# Mutating a minibinder against a CopG-family protein

The target is a CopG-family ribbon-helix-helix protein from a Candidatus Lokiarchaeota archaeon.

Target sequence: MSSEENKSSNLPRITVSLDFFDETVIKLMAEKMGKSKSEILRNILNDWIITNPDILESKYGIVSVDVRREIQLRNNERKINDDLEQIINFFKRVKSIDIDRLAEKLVMSSKTLMDILDEYGDELEKKGLKLGIEGNLIVKY

Starting binder sequence: MLVYRNDEFAFYELDEDYTEEEMKALAAEYRQELKEEGFDPDIIFFWDTEQPAIFVSDDDGFSPIELEPDVTLEDVKELLEEFFGIDFNQ

Predicted structure:
């Protein structure tokens, strides 16, 4: 029994309609292997992707390195947006806080927090939040 | 002045401004009183309603969180719940 909570629990979904023959094959495979139809389909798709890199590149222009890079960029954007939302929500009632204490709450280094405030200051101001650094404090104006 | 306490934290409301040295002494005094009543929380919060600010006393020391002037007790409790994971009623 798996105890890891960050495993695969939020995987994206795709819904497909199958013709009668394909659905029947998948159903029979699931019965014979003691697995769900979704698990059978997932395995078939993953096996095809892994074993056909040349087809992915030549026919579709898809290279695994580029896909991994795109996924990493998307995750970074999501993380940044989450961090900015937390900062905005925190400063609804707070005028100032120690940089190190806020960084600890956001689970990041103080340098990373200061870099975010510097790089995304205009985006925060667009949402009504003007922040600055005074000594070791983040201050709302 | 005591608003709430349990095994994890204590929360006090203060009507006056205190110096940092006075606040440290007050924190030490309140920790002793809490121990006499069977409580030994890691964190003590002081809400200075005049500044206004929350002062946090923990193992890392003593630090302020300055608040907007219109905050209420409910706002402060909500901030402590969201930021420090405090449970006032459960």
């Amino acid at each position: 029994m798996s105890s890891e909570e960050n495993k695969s629990s939020n995987l994206p979904r795709i819904t497909v309609s199958l013709d009668f023959f394909d659905e029947t094959v998948i159903k029979l495979m699931a019965e014979k292997m003691g697995k769900s139809k979704s698990e059978i389909l997932r395995n078939i798709l993953n096996d095809w992707i892994i074993t056909n890199p040349d087809i992915l590149e030549s026919k579709y222009g898809i290279v695994s390195v580029d896909v991994r890079r795109e996924i990493q960029l998307r995750n970074n954007e999501r993380k940044i947006n989450d961090d900015l939302e937390q900062i905005i929500n925190f400063f609804k009632r707070v005028k100032s806080i120690d940089i190190d204490r806020l960084a600890e709450k956001l689970v990041m280094s103080s340098k990373t927090l200061m870099d975010i405030l510097d790089e995304y200051g205009d985006e925060l101001e667009k949402k009504g939040l003007k922040l600055g650094i005074e000594g070791n404090l983040i201050v709302k104006y | 002045m005591l608003v709430y306490r349990n095994d994890e934290f204590a929360f006090y409301e203060l009507d006056e401004d205190y110096t940092e040295e006075e606040m440290k002494a007050l924190a030490a005094e309140y920790r002793q009183e809490l121990k006499e009543e069977g409580f030994d929380p890691d964190i003590i919060f002081f809400w200075d309603t005049e500044q206004p600010a929350i002062f946090v006393s923990d193992d890392d020391g003593f630090s302020p969180i300055e608040l907007e002037p219109d905050v209420t007790l409910e706002d402060v409790k909500e901030l402590l719940e969201e930021f420090f994971g405090i449970d006032f009623n459960q």

Nothing here is measured experimentally: structures and binding effects alike are computational predictions.

## 1. Positions 63, 65 and 79

Carrying S to H at position 63, I to T at 65 and L to Y at 79, the binder is predicted to bind far worse than the starting design, which remains the template, the best design so far. In the template, strand residue S63 hydrogen-bonds to the target's R101, while I65 and helical L79 cover the target's hydrophobic V94, I97 and F90 between them. The variant has no reliable bound pose, so the three effects cannot be separated.

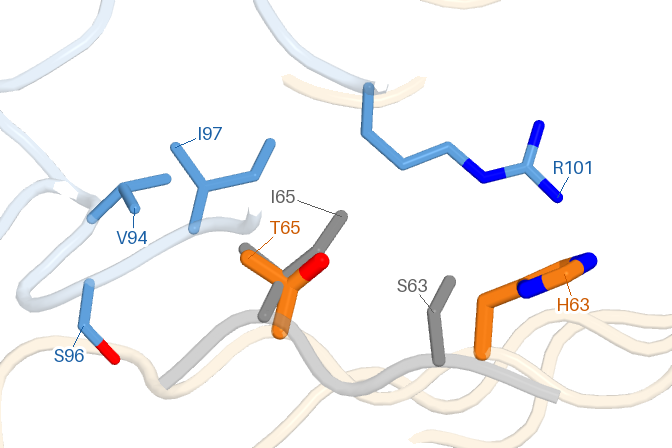
I to T at position 65 and S to H at 63 near the target's V94, I97 and R101, with old side chains gray, new ones orange and target residues blue. The close-ups each come from a single predicted structure, whose polar contacts are dashed; a bond that most other predictions lack is treated as absent in the text.

## 2. Position 65

If I to F is made at position 65, binding is likely to be poorer. The ring reaches the target's F90 and R101 and keeps I97 but leaves V94, and the binder's F83 loses its backbone hydrogen bond to the target's K105. The smaller, branched isoleucine probably fits better, and it stays.

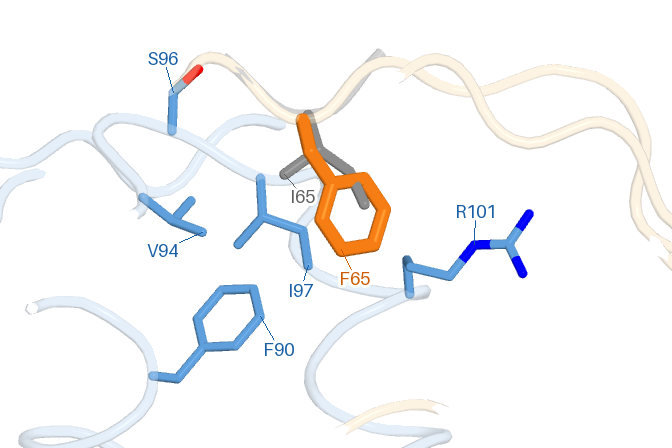
I to F at position 65, with the target's F90, V94, I97 and R101.

## 3. Positions 66, 68 and 82

Should E to S at position 66, E to R at 68 and E to K at 82 be made, predicted recognition of the target will deteriorate sharply. The template's E66 and E68 form salt bridges with the target's K95 and K140, respectively. No dependable pose emerges, but replacing three acids and adding two positive charges plausibly suits this basic surface badly.

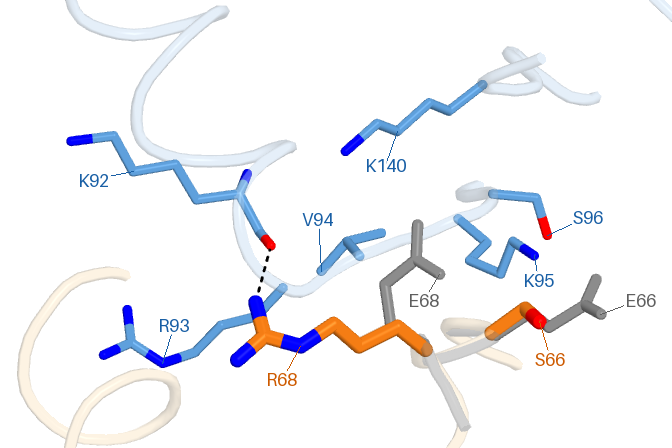
E to R at position 68 and E to S at 66, with the target's R93, K95, S96 and K140.

## 4. Positions 68, 71 and 79

With E to Q at position 68, V to S at 71 and L to I at 79, the variant's predicted binding underperforms the template. Glutamine lacks the charge that pairs with the target's K140, serine offers less surface than the valine lying against the target's R93, and isoleucine reshapes a hydrophobic contact. Any of these could matter, but the pose is too uncertain to tell.

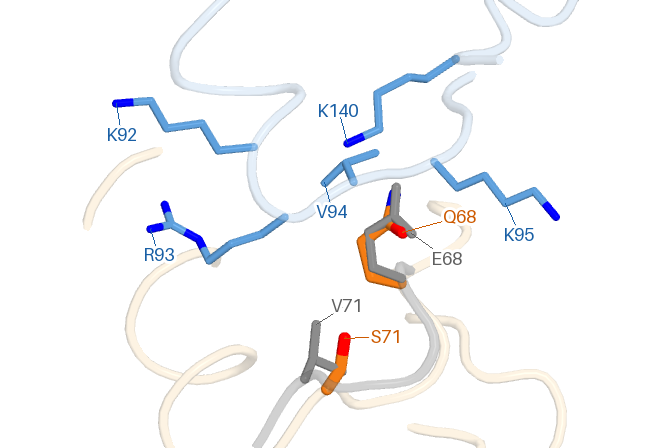
E to Q at position 68 and V to S at 71, with the target's R93, K95 and K140.

## 5. Position 82

What E to A at position 82 does to predicted binding is leave it about as is. Helical E82 hydrogen-bonds through its backbone to the target's K105, whereas alanine makes no lasting contact. That bond appears dispensable, and the template is unchanged.

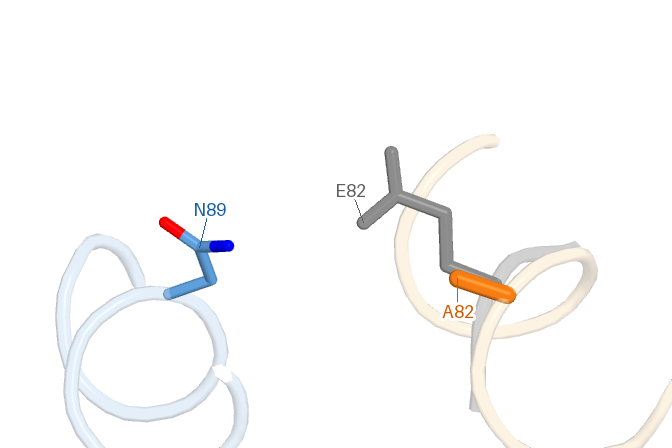
E to A at position 82, with the target's N89.

## 6. Position 23

Carrying M to V at position 23, the binder is improved in predicted binding and becomes the template. Neither side chain, in the first helix, touches the target steadily, and the binder's F83 even loses contact with the target's I97 and L102. The contacts do not explain the gain.

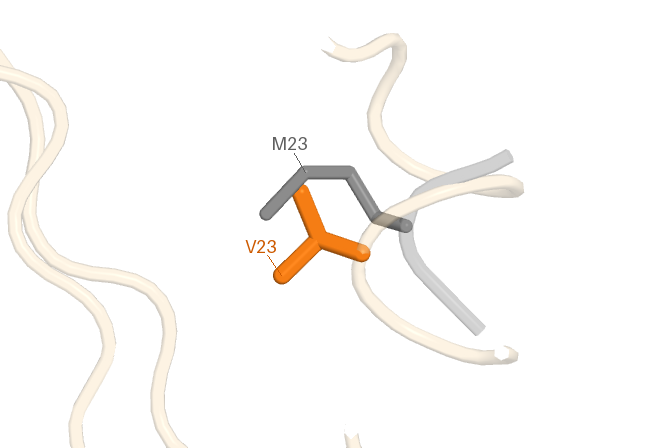
M to V at position 23, with no target residue near enough to draw.

## 7. Position 66

If E to R is made at position 66, binding is likely to be comparable. The salt bridge to the target's K95 and the side-chain hydrogen bond to its S96 disappear, but backbone hydrogen bonds to both persist. This strand pairing seems to matter more than the charge. The template keeps E66.

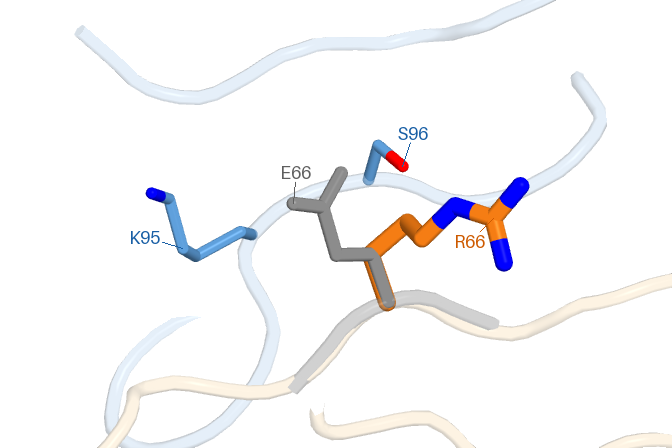
E to R at position 66, with the target's K95 and S96.

## 8. Position 78

Should E to Y be made at position 78, predicted recognition will continue essentially unaltered. Helical E78 forms a salt bridge with the target's R93, whereas tyrosine rests against that arginine and hydrogen-bonds to the target's N89. The exchange looks roughly even and is not adopted.

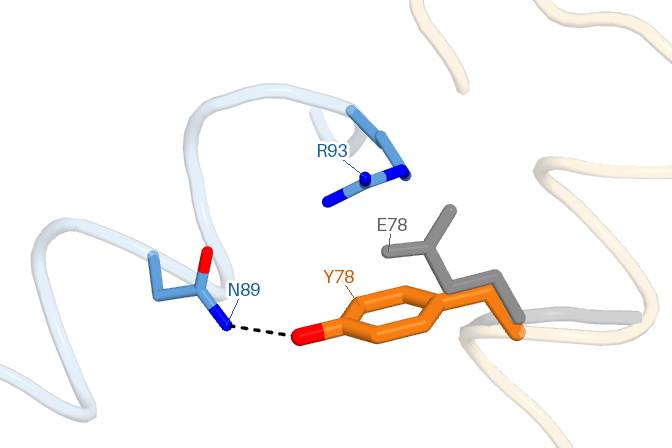
E to Y at position 78, with the target's N89 and R93.

## 9. Positions 71, 78 and 83

With V to T at position 71, E to L at 78 and F to I at 83, the variant's predicted binding falls far below the template's. T71 only grazes the target's R93, and L78 loses the salt bridge to it. I83 keeps the target's F90 but trades N89 for K105. Both the looser hold on R93 and the missing aromatic ring may contribute.

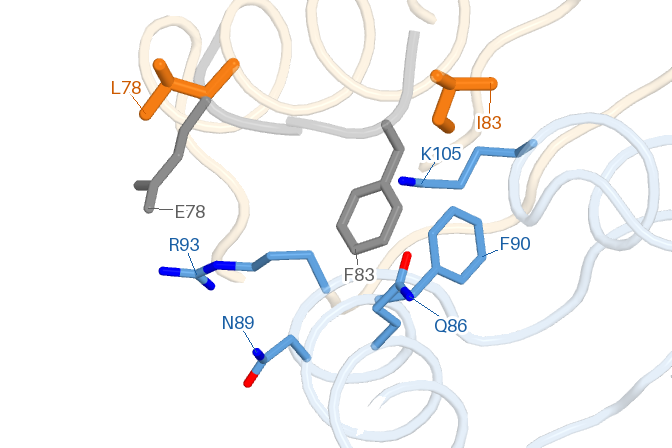
F to I at position 83 and E to L at 78, with the target's N89, F90, R93 and K105.

## 10. Position 83

What F to K at position 83 does to predicted binding is weaken it greatly. The template's F83, on the second helix, lies against the target's N89 and F90, while the lysine variant finds no trustworthy pose. A flexible, charged side chain is presumably a poor substitute for a ring on this largely hydrophobic patch.

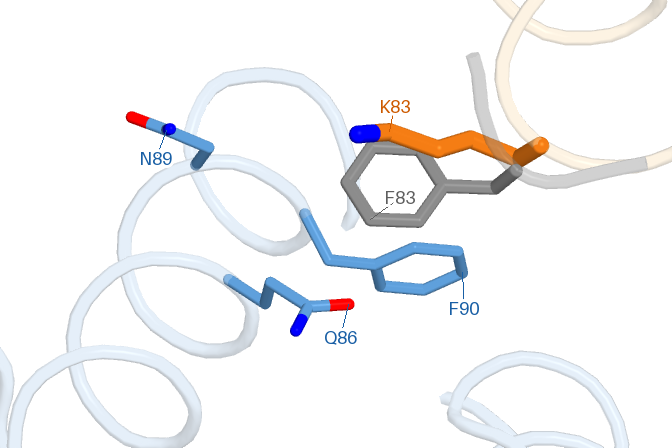
F to K at position 83, with the target's Q86, N89 and F90.

## 11. Positions 56, 63 and 75

Carrying V to I at position 56, S to I at 63 and D to E at 75, the binder is impaired in predicted binding. I56 loses valine's contact with the target's R101, and I63 touches that arginine but cannot supply serine's hydrogen bond. E75, like aspartate, lies against the target's R93. The changes around R101 are the likelier cause, though none is isolated.

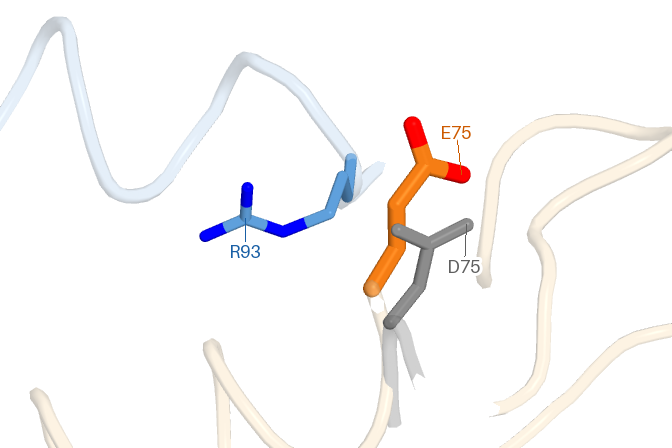
D to E at position 75, with the target's R93.

## 12. Positions 62, 68 and 82

If F to Y at position 62, E to K at 68 and E to D at 82 are made, binding is likely to be much poorer. Position 62 makes no steady target contact either way, and D82 gives up a hydrogen bond to the target's N89. K68 keeps its backbone bond to the target's R93 but leaves K95 and puts a positive charge beside K140. Turning that salt bridge into repulsion is a plausible, unproven cause.

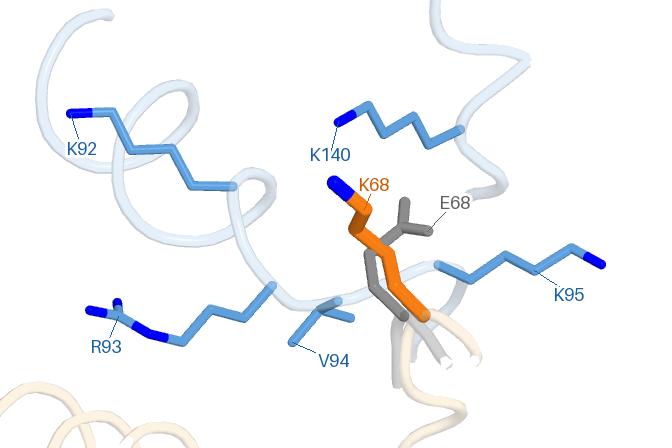
E to K at position 68, with the target's R93, K95 and K140.

## 13. Position 68

Should E to W be made at position 68, predicted recognition will deteriorate. In this loop, tryptophan spreads over the target's R93, V94, K95 and K140 and adds a hydrogen bond to the V94 backbone, yet forfeits the K140 salt bridge. Every trial that removes this glutamate fares worse, suggesting that its charge is worth more than extra surface.

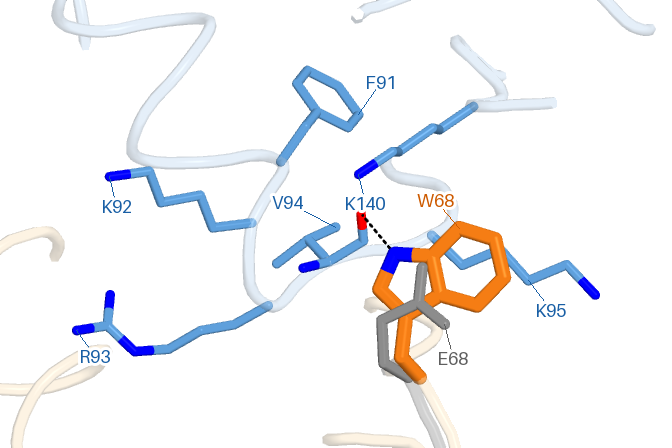
E to W at position 68, with the target's R93, V94, K95 and K140.

## 14. Position 60

With D to Y at position 60, the variant's predicted binding outperforms the template, which it replaces. Loop residue D60 sits close to the target's E104, acid against acid, whereas tyrosine lies against that glutamate without a charge. Relief of repulsion probably helps, perhaps along with the new contact.

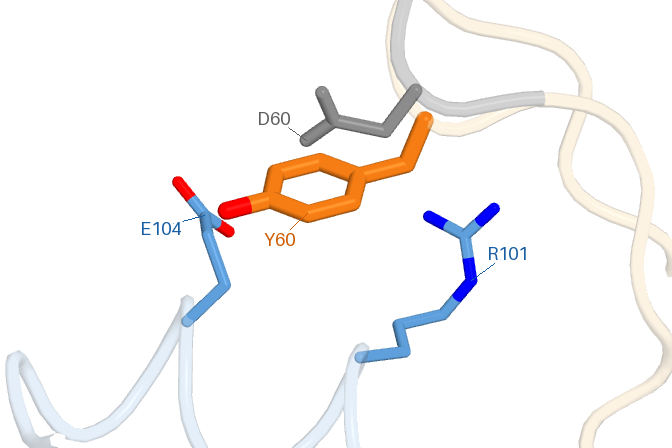
D to Y at position 60, with the target's R101 and E104.

## 15. Positions 60, 66 and 71

What Y to K at position 60, E to R at 66 and V to L at 71 do to predicted binding is strengthen it, and all three enter the template. K60 adds a salt bridge to the target's E104, R66 preserves the strand pairing, and L71 stays against the target's R93. That arginine loses the binder's D75 but gains L79 and E82. Since R66 alone was neutral in trial 7, the K60 charge pair is an attractive explanation, but it is not isolated.

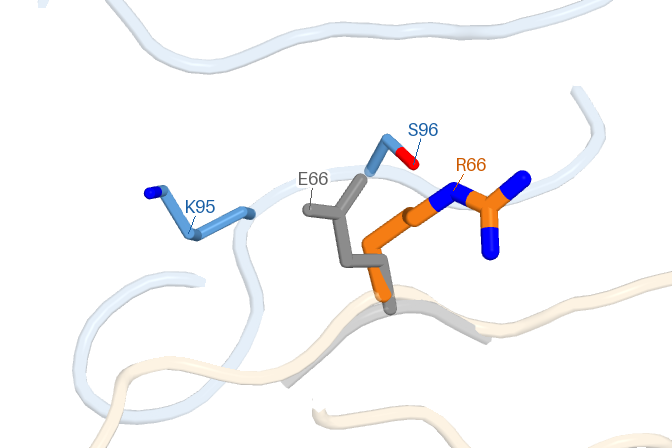
E to R at position 66, with the target's K95 and S96.

## 16. Positions 61, 64 and 79

Carrying G to S at position 61, P to G at 64 and L to G at 79, the binder is severely impaired in predicted binding. S61 loses glycine's backbone hydrogen bond to the target's R101, and G64 loses proline's faint contacts. G79 abandons the target's F90 and V94 and scarcely reaches R93. Removing leucine probably leaves a hydrophobic gap, and the new glycines may also loosen the fold.

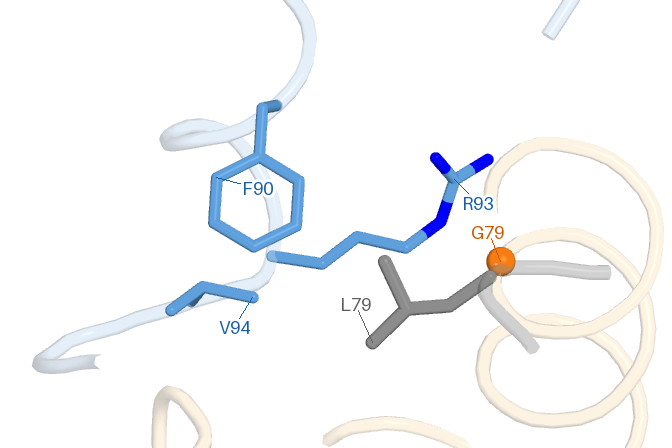
L to G at position 79, with the target's F90, R93 and V94.

## 17. Position 83

If F to W is made at position 83, binding is likely to be poorer. In the current template, F83 contacts the target's F90, I97, R101, L102 and K105. Tryptophan misses I97 and R101, and the binder's L79 loses the target's F90. Taken with the lysine and isoleucine trials, this suggests a site that needs both the hydrophobicity and the shape of phenylalanine.

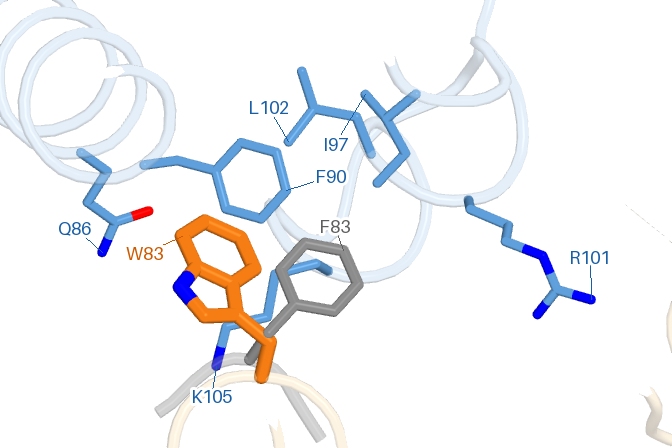
F to W at position 83, with the target's F90, I97, R101, L102 and K105.

## What the predictions favor

The best design is that of trial 15, carrying V23, K60, R66 and L71. It has a well-defined modelled interface and is predicted to bind far better than the start.

Final binder sequence: MLVYRNDEFAFYELDEDYTEEEVKALAAEYRQELKEEGFDPDIIFFWDTEQPAIFVSDDKGFSPIRLEPDLTLEDVKELLEEFFGIDFNQ

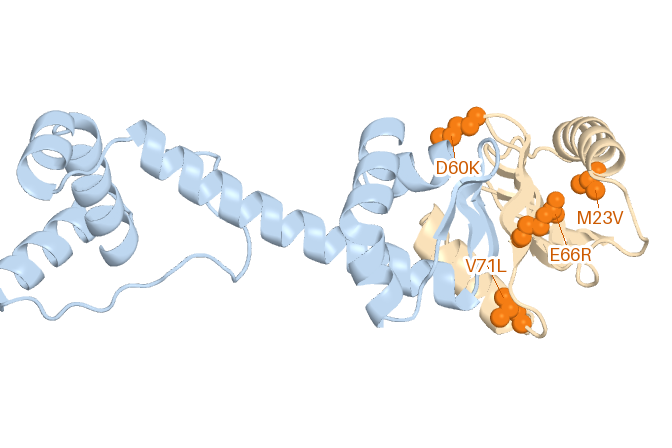
The whole final complex, with the target pale blue, the binder pale orange and side chains that differ from the start as orange spheres.

The predictions favor a binder strand that pairs with the backbone of the target's K95 and S96, with either glutamate or arginine at position 66. Beside it, the binder's I65, L79 and F83 cover the hydrophobic patch formed by the target's F90, V94, I97 and L102, although L79 is only ever changed alongside other residues.

Around this patch, they favor complementary charges: binder E68 for the target's K140, D58 for R101, E78 or E82 near R93, and lysine, or at least an uncharged tyrosine, at position 60 for E104. The binder's V56, G61 and S63 also hold the target's R101, and valine or leucine at 71 rests against R93. Valine at 23 is favored for reasons the contacts do not reveal.

The choices to avoid are an acid at position 60, loss of the acid at 68, larger rings at 65 or 83, and a positive charge at 83.